# Redesigning a minibinder against a DUF1036 protein

The target was a bacterial DUF1036 domain-containing protein.

Target sequence: MADVRFTNSHGSRVFVAYMRLDHDCGFCGDPWDVRGWVVLDPGETETRPNDTGNRWFYYYAEGEDGSVWAGPFPAEVRQARFDKCACLGVLQGGVNPYHEVGMRQLDLDRFGGVTFT

Starting minibinder: MDLLIKYDAENKTATLTITDEDGERTIEIDNFADALAAVEAVSGEGNPRLVYFLLRYMLRLFPEKMSEEEKETLRELIREVKRANQ

Every structure, gain, loss and tie described here was estimated by computation, not measured.

## A9P and M58L

The first variant combined A9P and M58L, and it scored above the starting design. The binder's Ala9, in a loop, had made no lasting contact, whereas proline rested against target Asp65. Position 58, in the second helix, engaged the target as neither methionine nor leucine. Proline may have helped by adding contact and stiffening the loop, but the changes were not tested separately. Both went into the current lead.

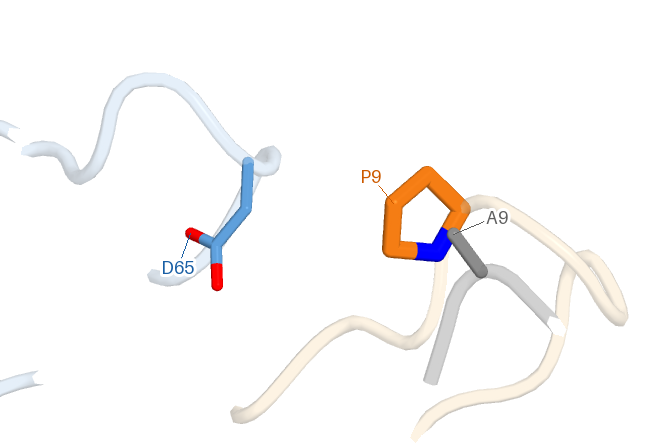
A9P beside target Asp65, with the old side chain in gray, the new one in orange and the target in blue. Each close-up shows one of several predicted models, with close polar atoms joined by dashes; some don't hold up in repeat predictions, and the text doesn't count them.

## L77K

L77K was predicted to weaken binding and was dropped. Neither side chain at this site in the binder's third helix made steady contact with the target, so the interface offered no explanation. A charge in place of leucine may have disturbed the binder's own packing.

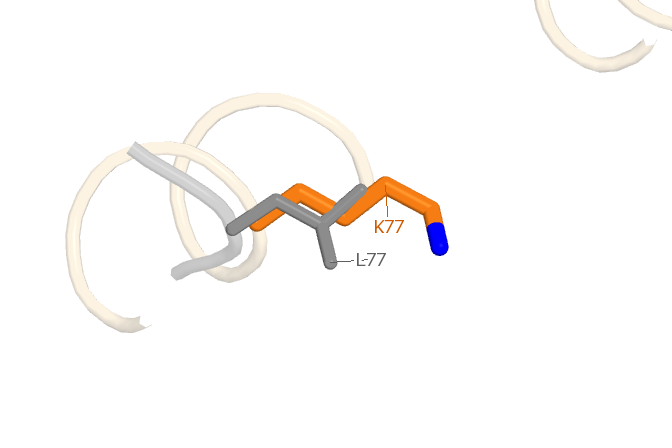
L77K, with no target residue near enough to draw.

## N47D

The calculation disfavored N47D, leaving the current lead unchanged. This binder loop residue only grazed target Pro72, before and after. Aspartate is shaped much like asparagine but carries a negative charge, which may have been unwelcome, although the contacts did not reveal why.

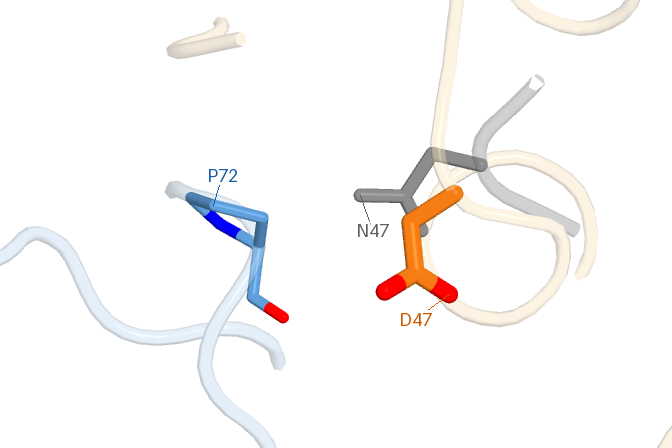
N47D next to target Pro72.

## K6R

K6R, in the binder's first strand, scored below the current lead. Lys6 had lain against target His10 and donated a hydrogen bond to the backbone of target Thr117. Arginine kept that bond but lost the packing, and the backbone hydrogen bond from binder Tyr7 to target Ser67 also disappeared. Since the charge was conserved, arginine's broader tip probably fitted less well. Lysine stayed.

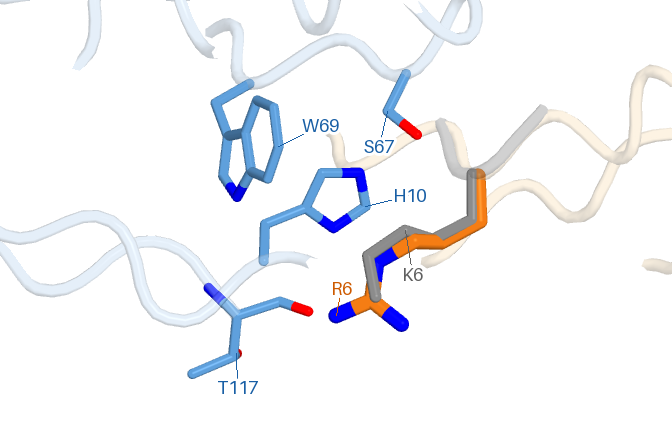
K6R among target His10, Ser67, Trp69 and Thr117.

## L50K

With L50K, predicted binding was far weaker. Leu50, in the binder's second helix, had covered target Gly71 and Pro72, and the lysine variant could not be placed reliably on the target. A glycine-proline loop offers a surface for nonpolar packing but no side chain to balance a charge, which may explain the loss. The change was discarded.

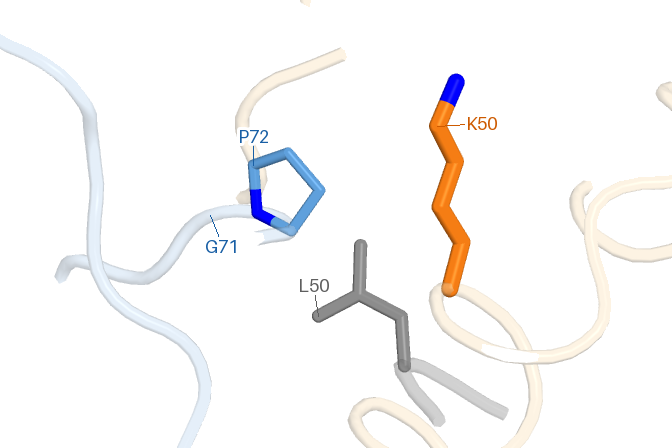
L50K facing target Gly71 and Pro72.

## K6N and R49H

Together, K6N and R49H were strongly disfavored, and neither was kept. The shorter Asn6 only brushed target His10 and Ser67, giving up the hydrogen bond to Thr117. In the binder's second helix, His49 still sat against target Pro74, but arginine's salt bridge with target Glu100 became a hydrogen bond. Added packing between binder Phe53 and target Ala70 did not compensate. Either lost positive charge could have mattered.

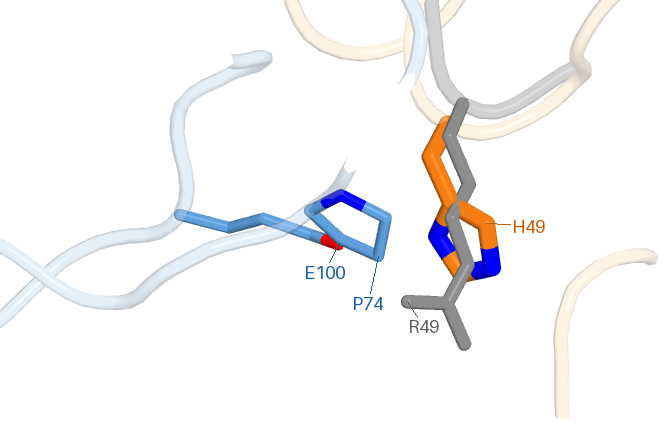
R49H with target Pro74 and Glu100.

## L3Y and I5T

A variant carrying L3Y and I5T scored far below the current lead and was set aside. In the binder's first strand, Leu3 and Ile5 had paired backbone to backbone with target Ala70 and Val68, respectively. Leu3's backbone also bonded to target Arg104, while Ile5 packed against Val68.

The variant gave no trustworthy binding arrangement. Strand pairing depends on the side chains fitting too, so a bulky tyrosine, a smaller and more polar threonine, or both may have upset it.

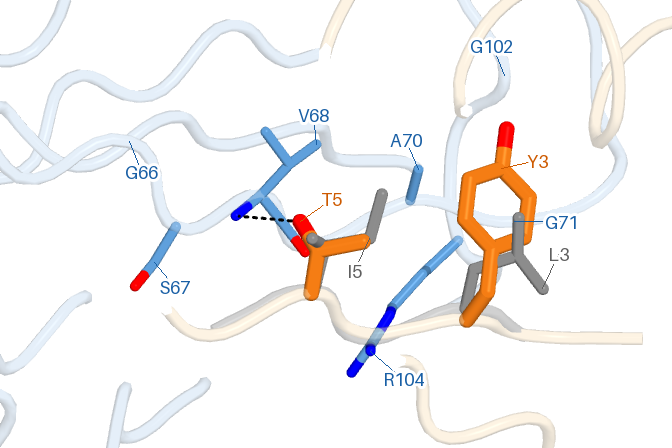
L3Y and I5T near target residues including Val68, Ala70 and Arg104.

## D20G

D20G left predicted binding about the same and was not adopted. This position in the binder's second strand had no persistent target contact with or without its side chain, consistent with the neutral result.

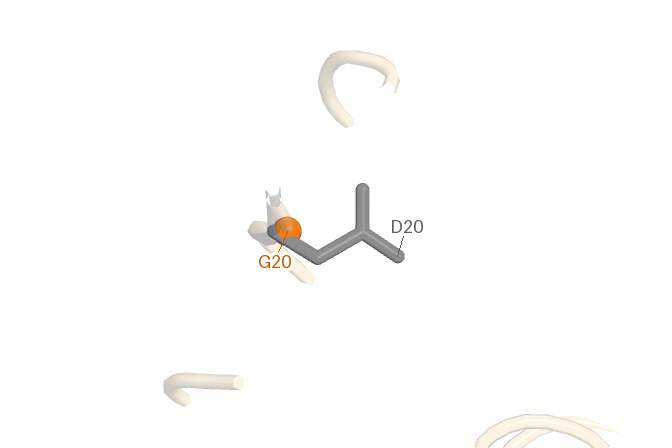
D20G, with no target residue within drawing distance.

## L3K and N47I

Pairing L3K with N47I was predicted to weaken binding greatly, so the current lead stood. Binder Leu3 had made backbone bonds to target Ala70 and Arg104, and binder Asn47 had skimmed target Pro72. After the changes, the binder's placement was uncertain. A charge on the pairing strand was a plausible cause, but the earlier loss with N47D suggested that position 47 could also have contributed.

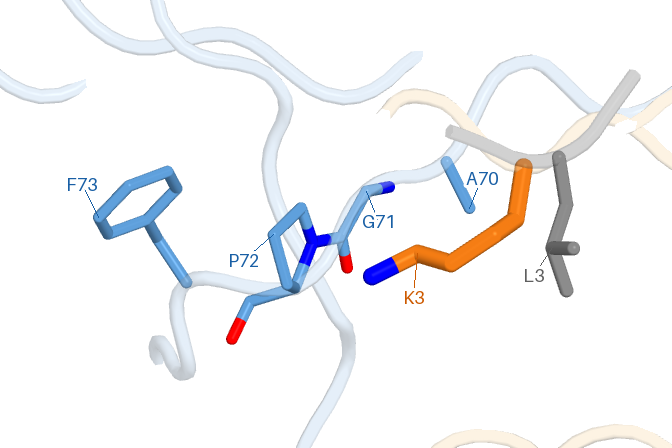
L3K overlaid on the earlier design's pose, near target Ala70, Gly71, Pro72 and Phe73.

## Y57D

The calculation favored Y57D, which joined the current lead. Tyr57, in the binder's second helix, had packed against target Val68 and hydrogen-bonded to the backbone of Gly66. Aspartate hardly reached Val68, so locally the change removed contacts.

The gains appeared elsewhere. Binder Phe53 traded target Tyr60 and Val68 for Glu100 and Gly102, and binder Arg56 formed a hydrogen bond to the Glu100 backbone, although binder Lys6 lost its packing with target His10. Removing the large ring may have let the helix settle more comfortably against the target.

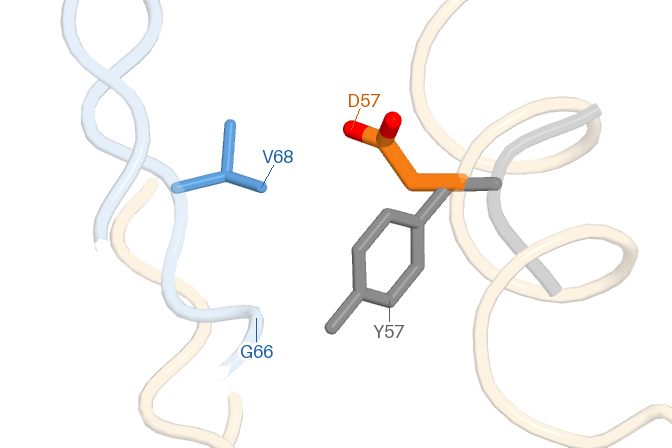
Y57D beside target Gly66 and Val68.

## K6Q and R56V

Predicted binding became much weaker with K6Q and R56V, and both were rejected. Binder Lys6 and Arg56 had hydrogen-bonded to the target backbone at Thr117 and Glu100, respectively, and no dependable complex emerged without them. Glutamine lacks lysine's charge, and valine's side chain cannot donate a hydrogen bond, but this variant could not separate the two effects.

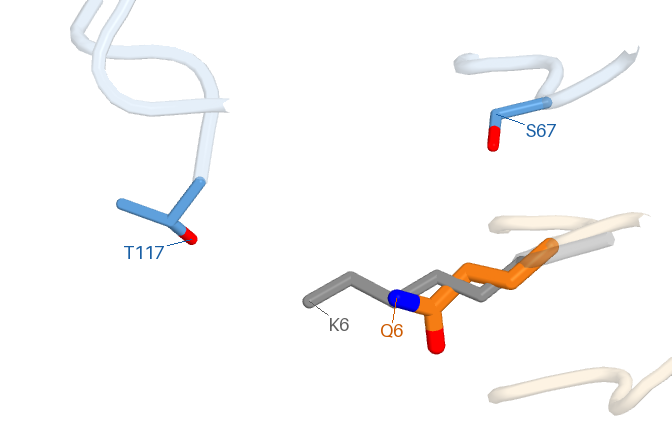
K6Q with target Ser67 and Thr117.

## D22N

D22N scored roughly level with the current lead and was not carried forward. Neither residue at this binder loop position held a contact with the target, so the charge there seemed to matter little.

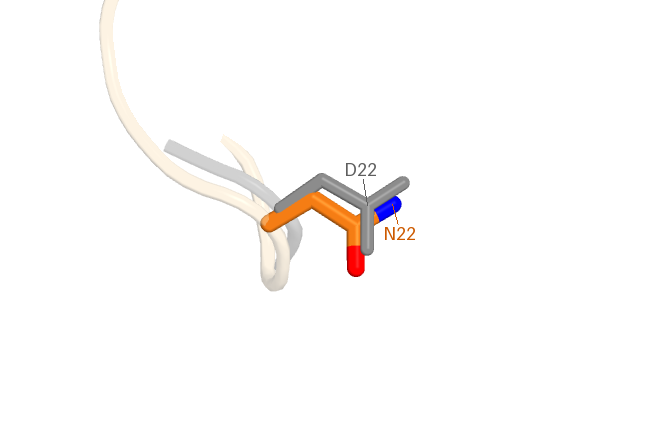
D22N, with no target residue close enough to show.

## P63A

P63A was predicted to strengthen binding and became part of the current lead. The site, in the binder's second helix, had no stable target contact either way, so its contacts did not account for the gain. Alanine generally suits a helix better than proline, which lacks a backbone amide hydrogen, and the benefit may have come through the binder's own shape.

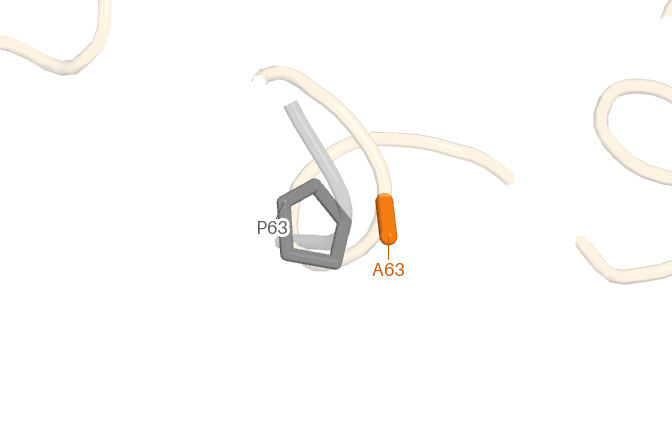
P63A, too far from the target for any of its residues to appear.

## K6E

K6E was heavily disfavored by the calculation and went no further. Binder Lys6 had bonded to the backbone of target Thr117, whereas the glutamate variant had no well-defined position on the target. Glutamate reverses the charge and cannot donate that hydrogen bond. Because Thr117 ends the modelled target chain, a terminal negative charge might also have repelled it.

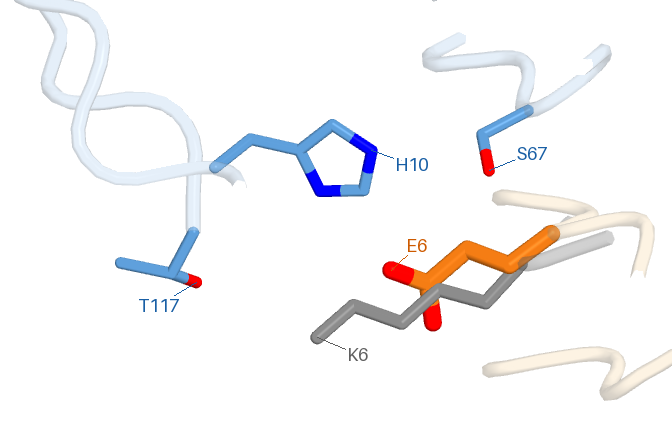
K6E superimposed on the earlier design's pose, with target His10, Ser67 and Thr117.

## L50R

The L50R variant scored far below the current lead, which kept its leucine. That residue had packed against target Gly71 and Pro72, and with arginine the complex could not be modelled with confidence. As with L50K, a long, charged side chain appeared poorly matched to this small, uncharged patch.

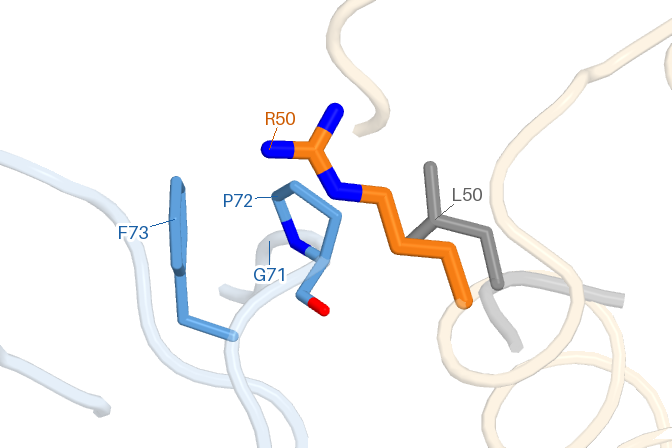
L50R placed on the earlier design's pose, by target Gly71, Pro72 and Phe73.

## K6L

K6L made predicted binding far weaker and was not retained. Leucine is nonpolar like lysine's stem, but has no amino group to bond with target Thr117, and no convincing binding mode was found. Alongside the other changes at binder position 6, this suggested that a positive tip able to reach the target backbone mattered more than nonpolar bulk.

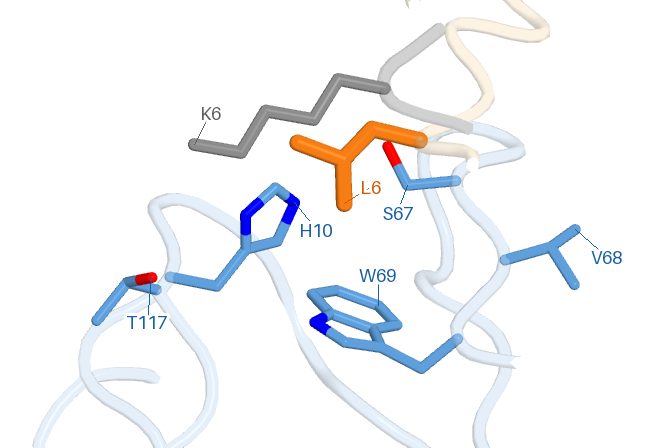
K6L mapped onto the earlier design's pose, near target residues including His10, Trp69 and Thr117.

## L3G and L50V

The combination of L3G and L50V was predicted to weaken binding sharply, and neither was adopted. Binder Leu3 had paired with target Ala70 and binder Leu50 had covered target Gly71 and Pro72, but the variant yielded no reliable complex. Glycine can make a strand floppy, and valine has a shorter reach than leucine and is less at home in a helix. Either could have been responsible.

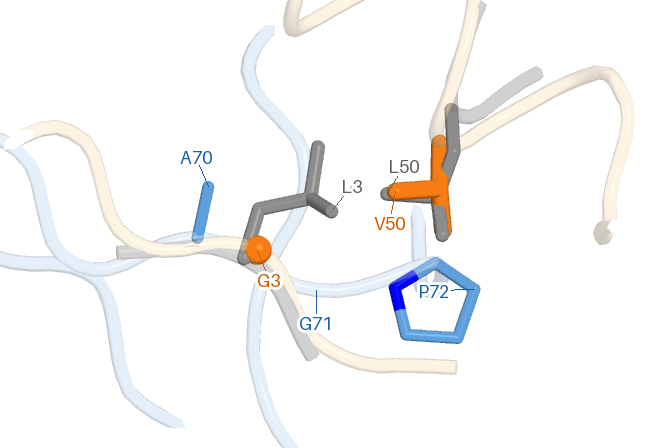
L3G and L50V around target Ala70, Gly71 and Pro72.

## The design with A9P, Y57D, M58L and P63A

The best design overall carried these four changes and scored far above the start.

Final sequence: MDLLIKYDPENKTATLTITDEDGERTIEIDNFADALAAVEAVSGEGNPRLVYFLLRDLLRLFAEKMSEEEKETLRELIREVKRANQ

Its interface was predicted with confidence. The binder's first strand ran along target residues Gly66 to Ala70, with binder Pro9 against Asp65. In the binder's second helix, Phe53 lay on target Glu100, Val101 and Gly102, while Asp57 and Leu61 packed against target Val68 and Gly66, respectively.

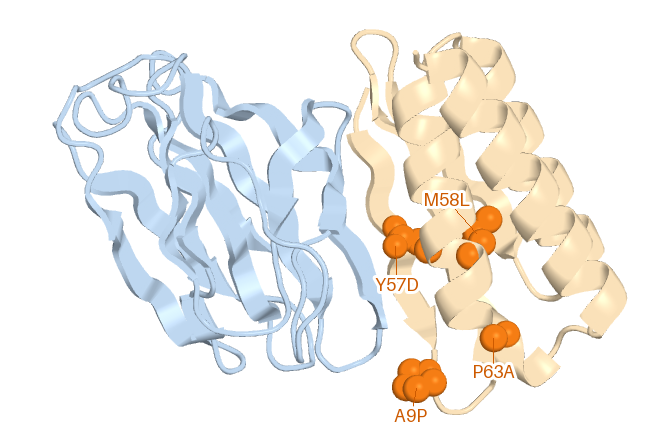
The whole final complex, with the target in pale blue, the binder in pale orange and the side chains that differ from the start as orange spheres.

## What this target wants from a binder

The predictions favored a binder strand paired with the backbone of target Val68 and Ala70, carrying nonpolar Leu3 and Ile5. Every variant that altered those leucine or isoleucine positions fared much worse, though each held two changes. Binder Asp2 formed a salt bridge with target Arg104 and binder Leu4 packed against target Trp69, but neither was varied. At binder position 6, lysine reaching Thr117 was preferred: arginine was worse, and an acidic or nonpolar residue far worse.

On the binder's second helix, the favored arrangement put nonpolar Leu50 over target Gly71 and Pro72, where positive charges were best avoided. Binder Arg49 and Arg56 met the side chain and backbone of target Glu100, with aromatic Phe53 packed alongside. At binder position 57, a small aspartate was preferred to tyrosine, perhaps because it let those neighbors settle.

Beyond that core, the predictions favored Pro9 and Leu58 as a pair, alanine at position 63, and keeping Asn47 and Leu77 over the charged replacements tried. Even binder positions with little or no target contact were not always free to change.